# Editing a nanobody against a TonB C-terminal domain-containing protein

The target was a TonB C-terminal domain-containing protein from Pseudomonadota.

Target sequence: MILALLLQTAMPPMPAWDMMPPLRLREERHVSAESSQFVAGEYAQGHCARPGAMPHLSLDVALLIDHDGTVAASVPRAIDCPTVEQFAAGLATGWARGNLARRARRIGWYRLRLDFDWTG

Starting nanobody, numbered sequentially along the chain: QVQLVESGGGLVQTGGSLRLSCAASGRTSDIFNVGWFRQAPGKEREFVSSIFIEIGAPFYANSVKGRFTISRDNAKNTVYLQMNSLKAEDTAVYYCAAGTTTSSDGDPFGGFDYWGQGTQVTVSS

Structure prediction before any mutation:
């Protein structure tokens, strides 16, 4: 009972961002114009703590990959903008599902970069 | 190969509440996000709310923020839209939509591949 509970709740610690290998996808994914517009809107409406940024954002998400490409955890890089952070975590999780290159199927933490661009 | 069935629509007075349900069946493990859209007569279909199924992160159109709440019950493969403080402007057919990672790129605002038939919501004064 106790051992089984510990195994159910245990999660390996996330390494430093620069120590995580990049997650390699079988099919490359790209942030849609609609997704970039959402991020731009969050900055324009003041929902992010930092004032308006350049018309682009690069945001890393850490993904804990388990057996068969299951995403066991997703941790967006903190940029003091919870709505954009949660959005990026959702996108990265969706990009990874069923889409890992064979080399990226080993259990562990990986990082995935999302590039949002709203230059007109 | 995903089927969506909406329910919970009806007639309600201004200020009232309704709860819409979207029951998913078929290959539900492929669903990444679920959204609610609405279309009033003579208007284009518009985004209302969406949720990333795995992490439970919700998103709302500005017109419904604070009044509507989207939630999910993954055990039942069902997404709910709780609609409070309803206004005449909320009158529309409400559609549930679902996206997979392949077709939607996970976009909570567009790229949905599967749609329900819709449920009518009418708000009267």

All structures and effects described here came from computation, and none was measured in an experiment.

## T101V/F109V

With the CDR3 edits T101V/F109V, the modelled interaction got weaker. In the parent sequence, T101 had rested against target G94 and R97, and F109 against target F38 and F87. The variant could not be placed reliably on the target. Trading an aromatic ring for a short valine may have left a gap, but the edits were not tested separately. Neither was kept.

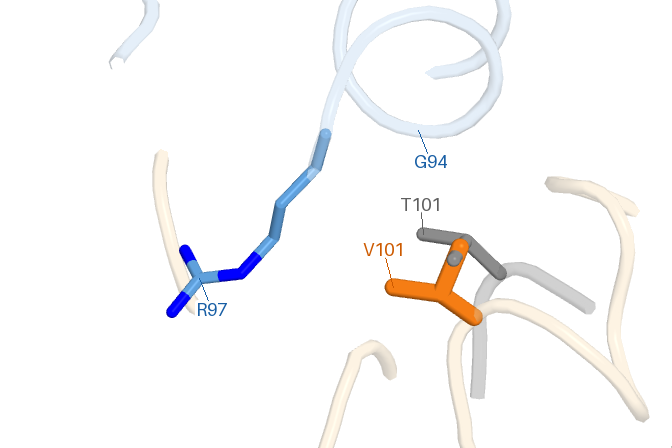
T101V beside target G94 and R97, with the old side chain gray, the new one orange and target residues blue. The close-ups each come from a single predicted structure, whose polar contacts are dashed; only those that persist from model to model count as bonds in the text.

## D107N/F109Q

D107N/F109Q, also in CDR3, was predicted to weaken binding and was dropped. Binder D107 had hydrogen-bonded to target S32 while lying near the similarly charged target E34. Asparagine removed that charge, but glutamine at 109 put a polar group where a ring had met the target's phenylalanines. That mismatch may have outweighed any relief, although no dependable pose emerged to show it.

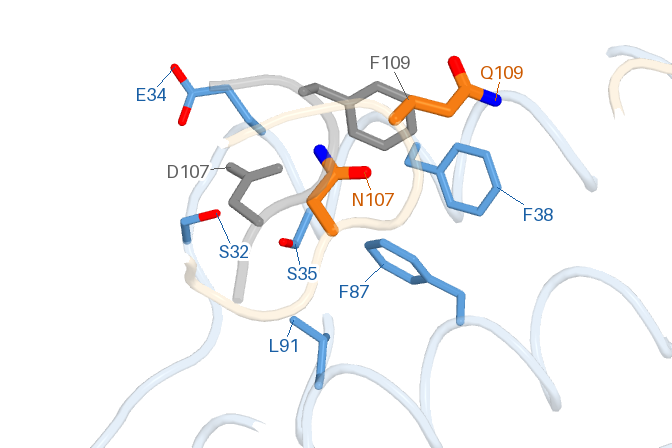
D107N/F109Q with target S32, E34, F38 and F87.

## F32I/T101V

F32I/T101V made the modelled interaction much stronger and became the parent sequence. In CDR1, F32 had covered target G90 and G94, whereas I32 touched only G94. Binder V101 lay against target R29 and G94, and binder E54 gained contact with target T93.

Glycines leave a helix surface shallow, and compact hydrophobic side chains may have fitted it more closely. The result also suggested that F109V had been the liability in the first variant.

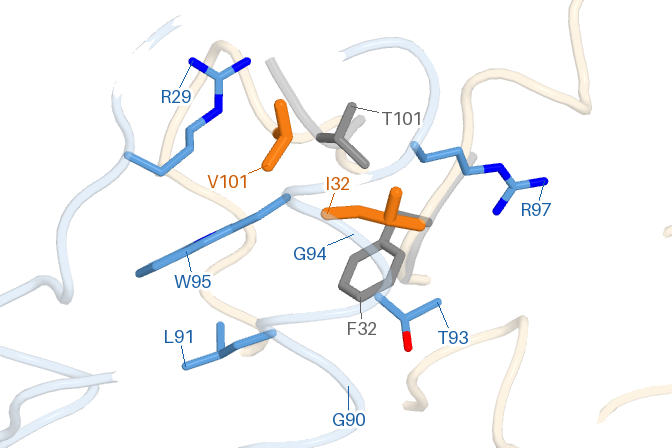
F32I/T101V with target R29, G90, G94 and R97.

## A57M

The CDR2 edit A57M was expected to give a stronger binder and was carried forward. Alanine had only grazed target Q86, while methionine reached target T83, Q86 and F87. Its long, flexible side chain probably covered helix surface that had been left open. Binder I55 shifted from target A89 to Q86, D105 gained a hydrogen bond to the target H30 backbone, and D107 settled against target S32.

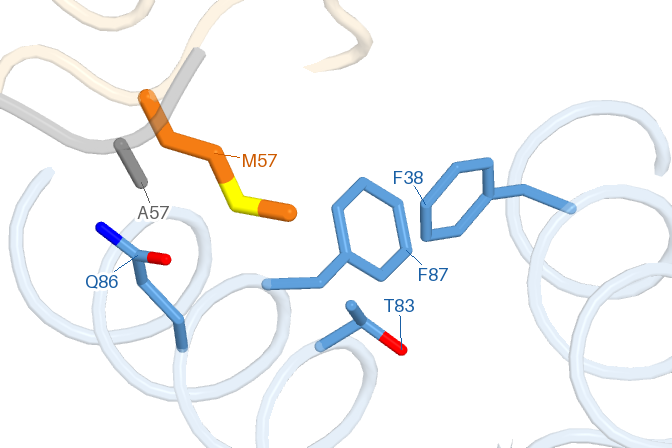
A57M with target T83, Q86 and F87.

## D105S

D105S, in CDR3, left the score essentially unchanged and was not adopted. Serine kept the backbone hydrogen bond to target W95 but lost the bond to target H30. Binder S103 gained a backbone hydrogen bond to target R29, while E54 and I55 lost packing against the target helix. The acid at 105 therefore seemed dispensable.

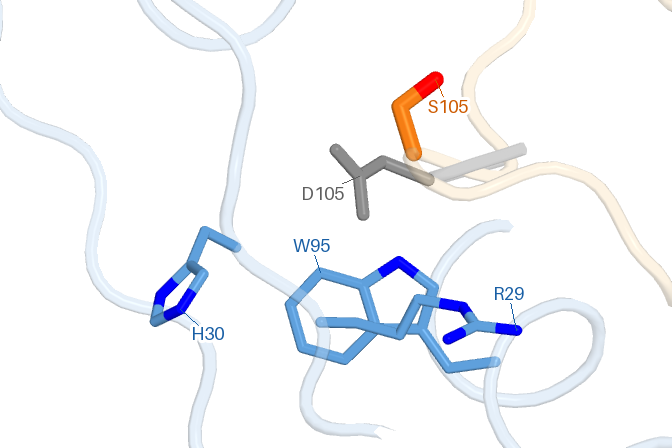
D105S with target R29, H30 and W95.

## I55K/S104W

I55K/S104W was far inferior by the score, and the parent sequence stood. In CDR2, I55 had lain against target Q86 and G90, and in CDR3, S104 had made a backbone hydrogen bond to target R29. The variant had no trustworthy pose. Either a charge on the shallow helix face or a bulky ring in the loop could have been responsible.

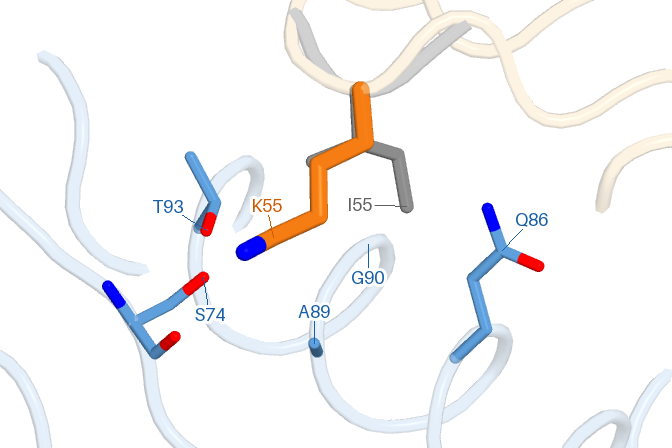
I55K near target Q86 and G90, with the variant laid onto the earlier design's pose.

## D105N/D107E

D105N/D107E was expected to be a weaker binder and was set aside. Binder N105 kept the backbone bond to target W95 and touched target R29, but lost the bond to target H30. The longer E107 hydrogen-bonded to target S35 as well as S32 and no longer sat close to target E34. These contacts did not clearly explain the decline.

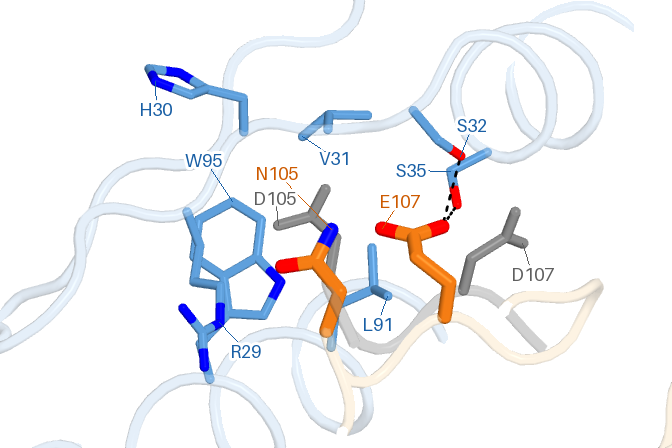
D105N/D107E with target R29, H30, S32, S35 and W95.

## G106N/F109M

The modelled interaction got much weaker with G106N/F109M, so neither CDR3 edit was retained. Binder G106 had just brushed target L91 and W95, and F109 had packed against target E34, F38 and F87. No reliable pose was found. Methionine may have been a poor substitute for a flat ring, or the loop may have needed glycine's backbone freedom.

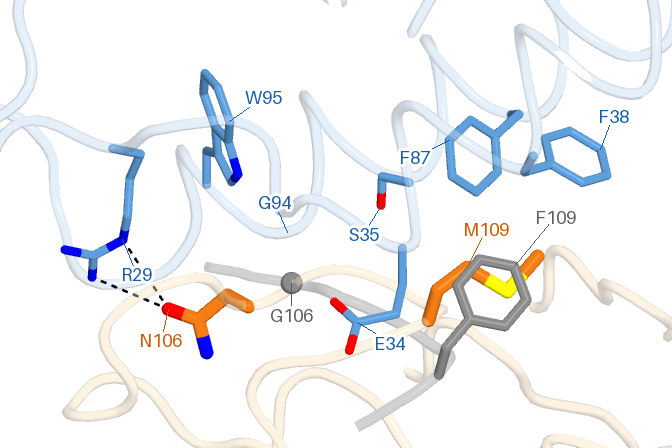
G106N/F109M with target E34, F38, F87 and W95.

## F59N/G106P

F59N/G106P was predicted to weaken binding greatly and was discarded. In CDR2, F59 had touched both target F38 and F87, but asparagine reached only F87. Binder P106 lay against target R29. Although D107 gained a hydrogen bond to target S35, V101 and D105 lost theirs to target R29 and H30, and I55 left target Q86. Lost aromatic packing and a stiffened CDR3 were both plausible causes.

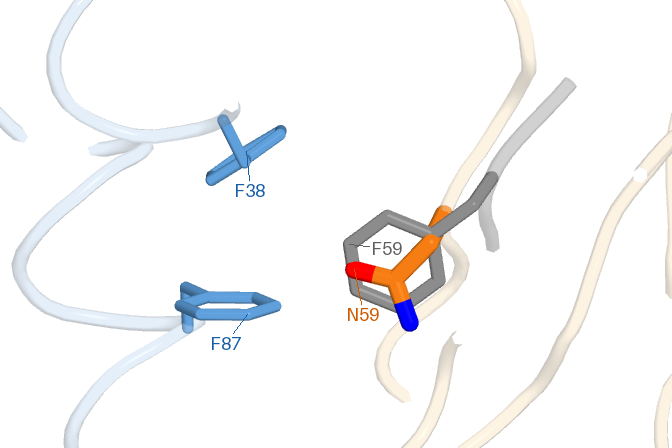
F59N with target F38 and F87.

## I55V/P108T

I55V/P108T gave a far weaker modelled interaction and was not kept. Valine shortened the side chain that had met target Q86 and G90. Threonine replaced the CDR3 proline that had rested on target F87, adding polarity and loosening the backbone. The placement of this variant was uncertain, and the loss could not be assigned to either edit.

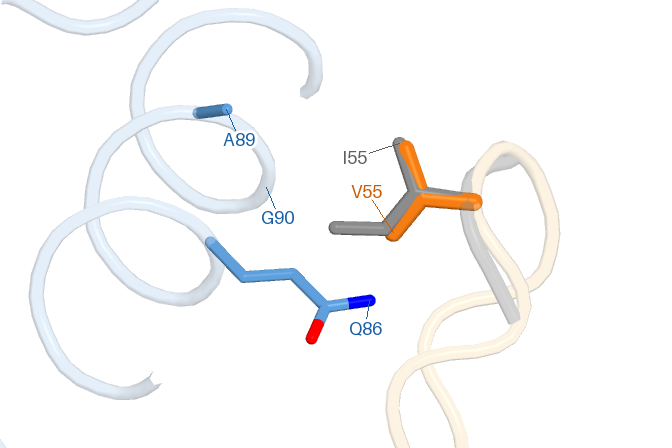
I55V near target Q86, A89 and G90, with the variant laid onto the earlier design's pose.

## D30Y

The CDR1 edit D30Y made no appreciable difference to predicted binding, and the parent sequence stayed. Aspartate and tyrosine alike only skimmed target R97, suggesting that this binder position lay too near the rim to matter much.

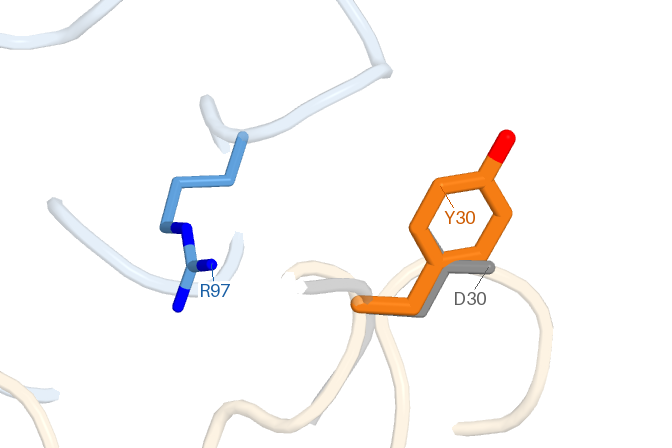
D30Y beside target R97.

## E54D/D105T

E54D/D105T was far superior by the score and became the new parent sequence. In CDR2, D54 kept the contact with target T93 and formed a salt bridge to target R97, which E54 had made in the starting design but no longer did. Binder T105 retained the backbone bond to target W95 and exchanged its hydrogen bond to target H30 for packing against H30 and S32.

The surrounding loop adjusted too. Binder S103 took over the backbone bond to target R29 from S104, which paired backbone to backbone with target H30, and D107 gained a bond to target S35. The shorter acid may have been better aligned with the arginine, and threonine's methyl group may have helped seat CDR3, but their shares were not separated.

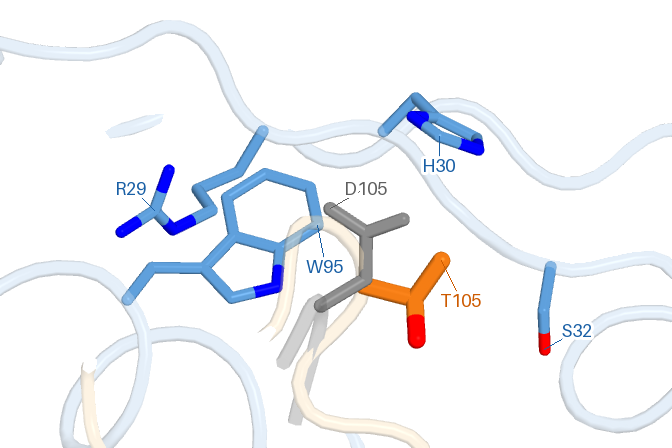
D105T with target R29, H30, S32 and W95.

## S103K

S103K, in CDR3, was expected to be a much weaker binder and was dropped. Serine had made a backbone hydrogen bond to target R29, whereas lysine held no consistent contact. Binder S104 also lost its pairing with target H30, and T105 came away from target H30 and S32. A long, positive side chain near an arginine probably displaced this stretch of the loop.

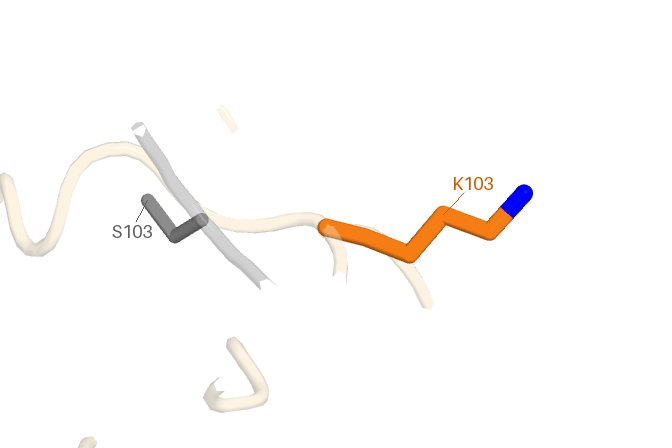
S103K, with the old binder laid onto the new pose and no target residue close enough to be drawn.

## I32F/S104D

With I32F/S104D, the modelled interaction got much weaker, and the parent sequence was retained. Binder F32 still touched target G94, and D104 still paired with the target H30 backbone, while D107 lost its bond to target S35. So small a change in contacts did not account for the drop. It was consistent with a preference for isoleucine at binder position 32, though the new charge at 104 could also have contributed.

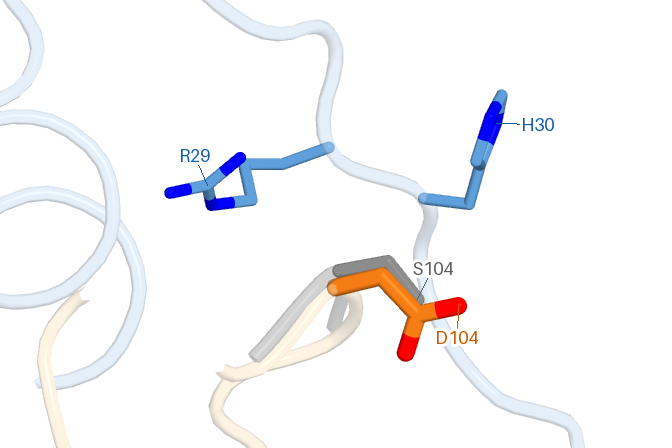
S104D with target R29 and H30.

## I32L/G106A

I32L/G106A was inferior by the score and was not adopted. Binder L32 reached target R97 as well as G94, A106 made only glancing contacts with target R29, L91 and W95, and F109 gained target S35. However, V101 lost its packing on target R97, T105 on target H30, and D107 on target S32. A differently branched side chain at 32 or an added methyl at 106 may have nudged CDR3 out of place.

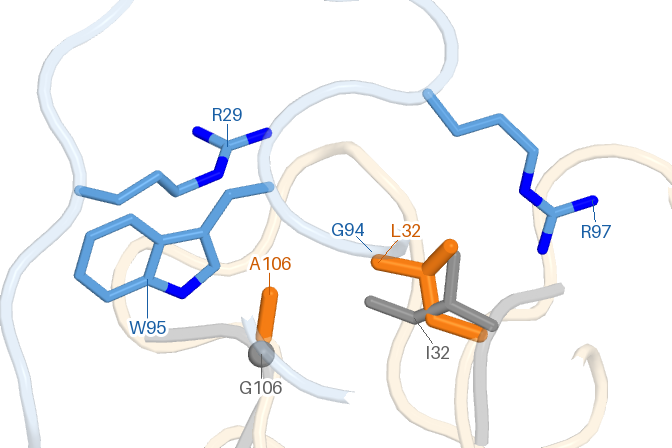
I32L/G106A with target R29, G94, W95 and R97.

## The resulting design

The best design carried F32I/E54D/A57M/T101V/D105T. It had a confidently modelled interface and was predicted to bind far more strongly than the starting nanobody.

Final sequence: QVQLVESGGGLVQTGGSLRLSCAASGRTSDIINVGWFRQAPGKEREFVSSIFIDIGMPFYANSVKGRFTISRDNAKNTVYLQMNSLKAEDTAVYYCAAGTVTSSTGDPFGGFDYWGQGTQVTVSS

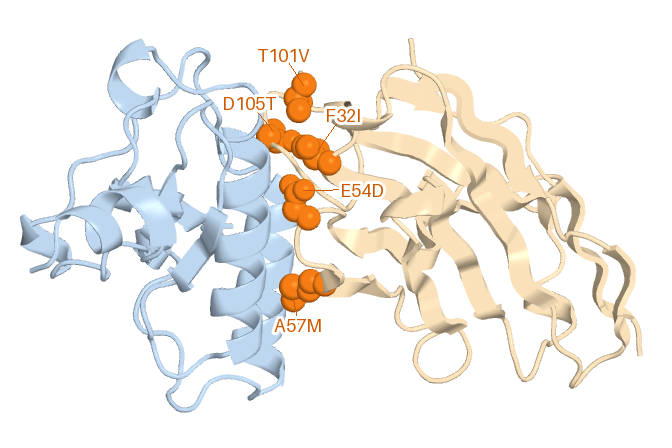
The whole final complex, with the target pale blue, the binder pale orange and side chains that differ from the start as orange spheres.

## What the predictions favor for this target

The predictions favored hydrophobic cover for the patch around target F38, F87 and L91, supplied by binder F52, F59, P108 and F109. Methionine at 57 extended that cover to target T83 and Q86, the only gain traced to a single edit. The shallow surface at target G90 and G94 appeared to suit isoleucines at binder 32 and 55, with valine nearby at 101.

The favored polar contacts centered on target R97 and the R29 to S35 stretch. Target R97 took a salt bridge from binder D54 and hydrogen bonds from the backbone of binder S29 and I31. In CDR3, V101, S103, S104 and T105 made backbone bonds to target R29, H30 and W95, while D107 bonded to target S32 and S35. Small side chains from 103 to 106 seemed to preserve this fit.

The clearest edit to avoid was lysine at binder 103. Variants that replaced I55, F59, S104, G106, D107, P108 or F109 also had weaker predicted binding, although each carried another edit, so those warnings were less certain.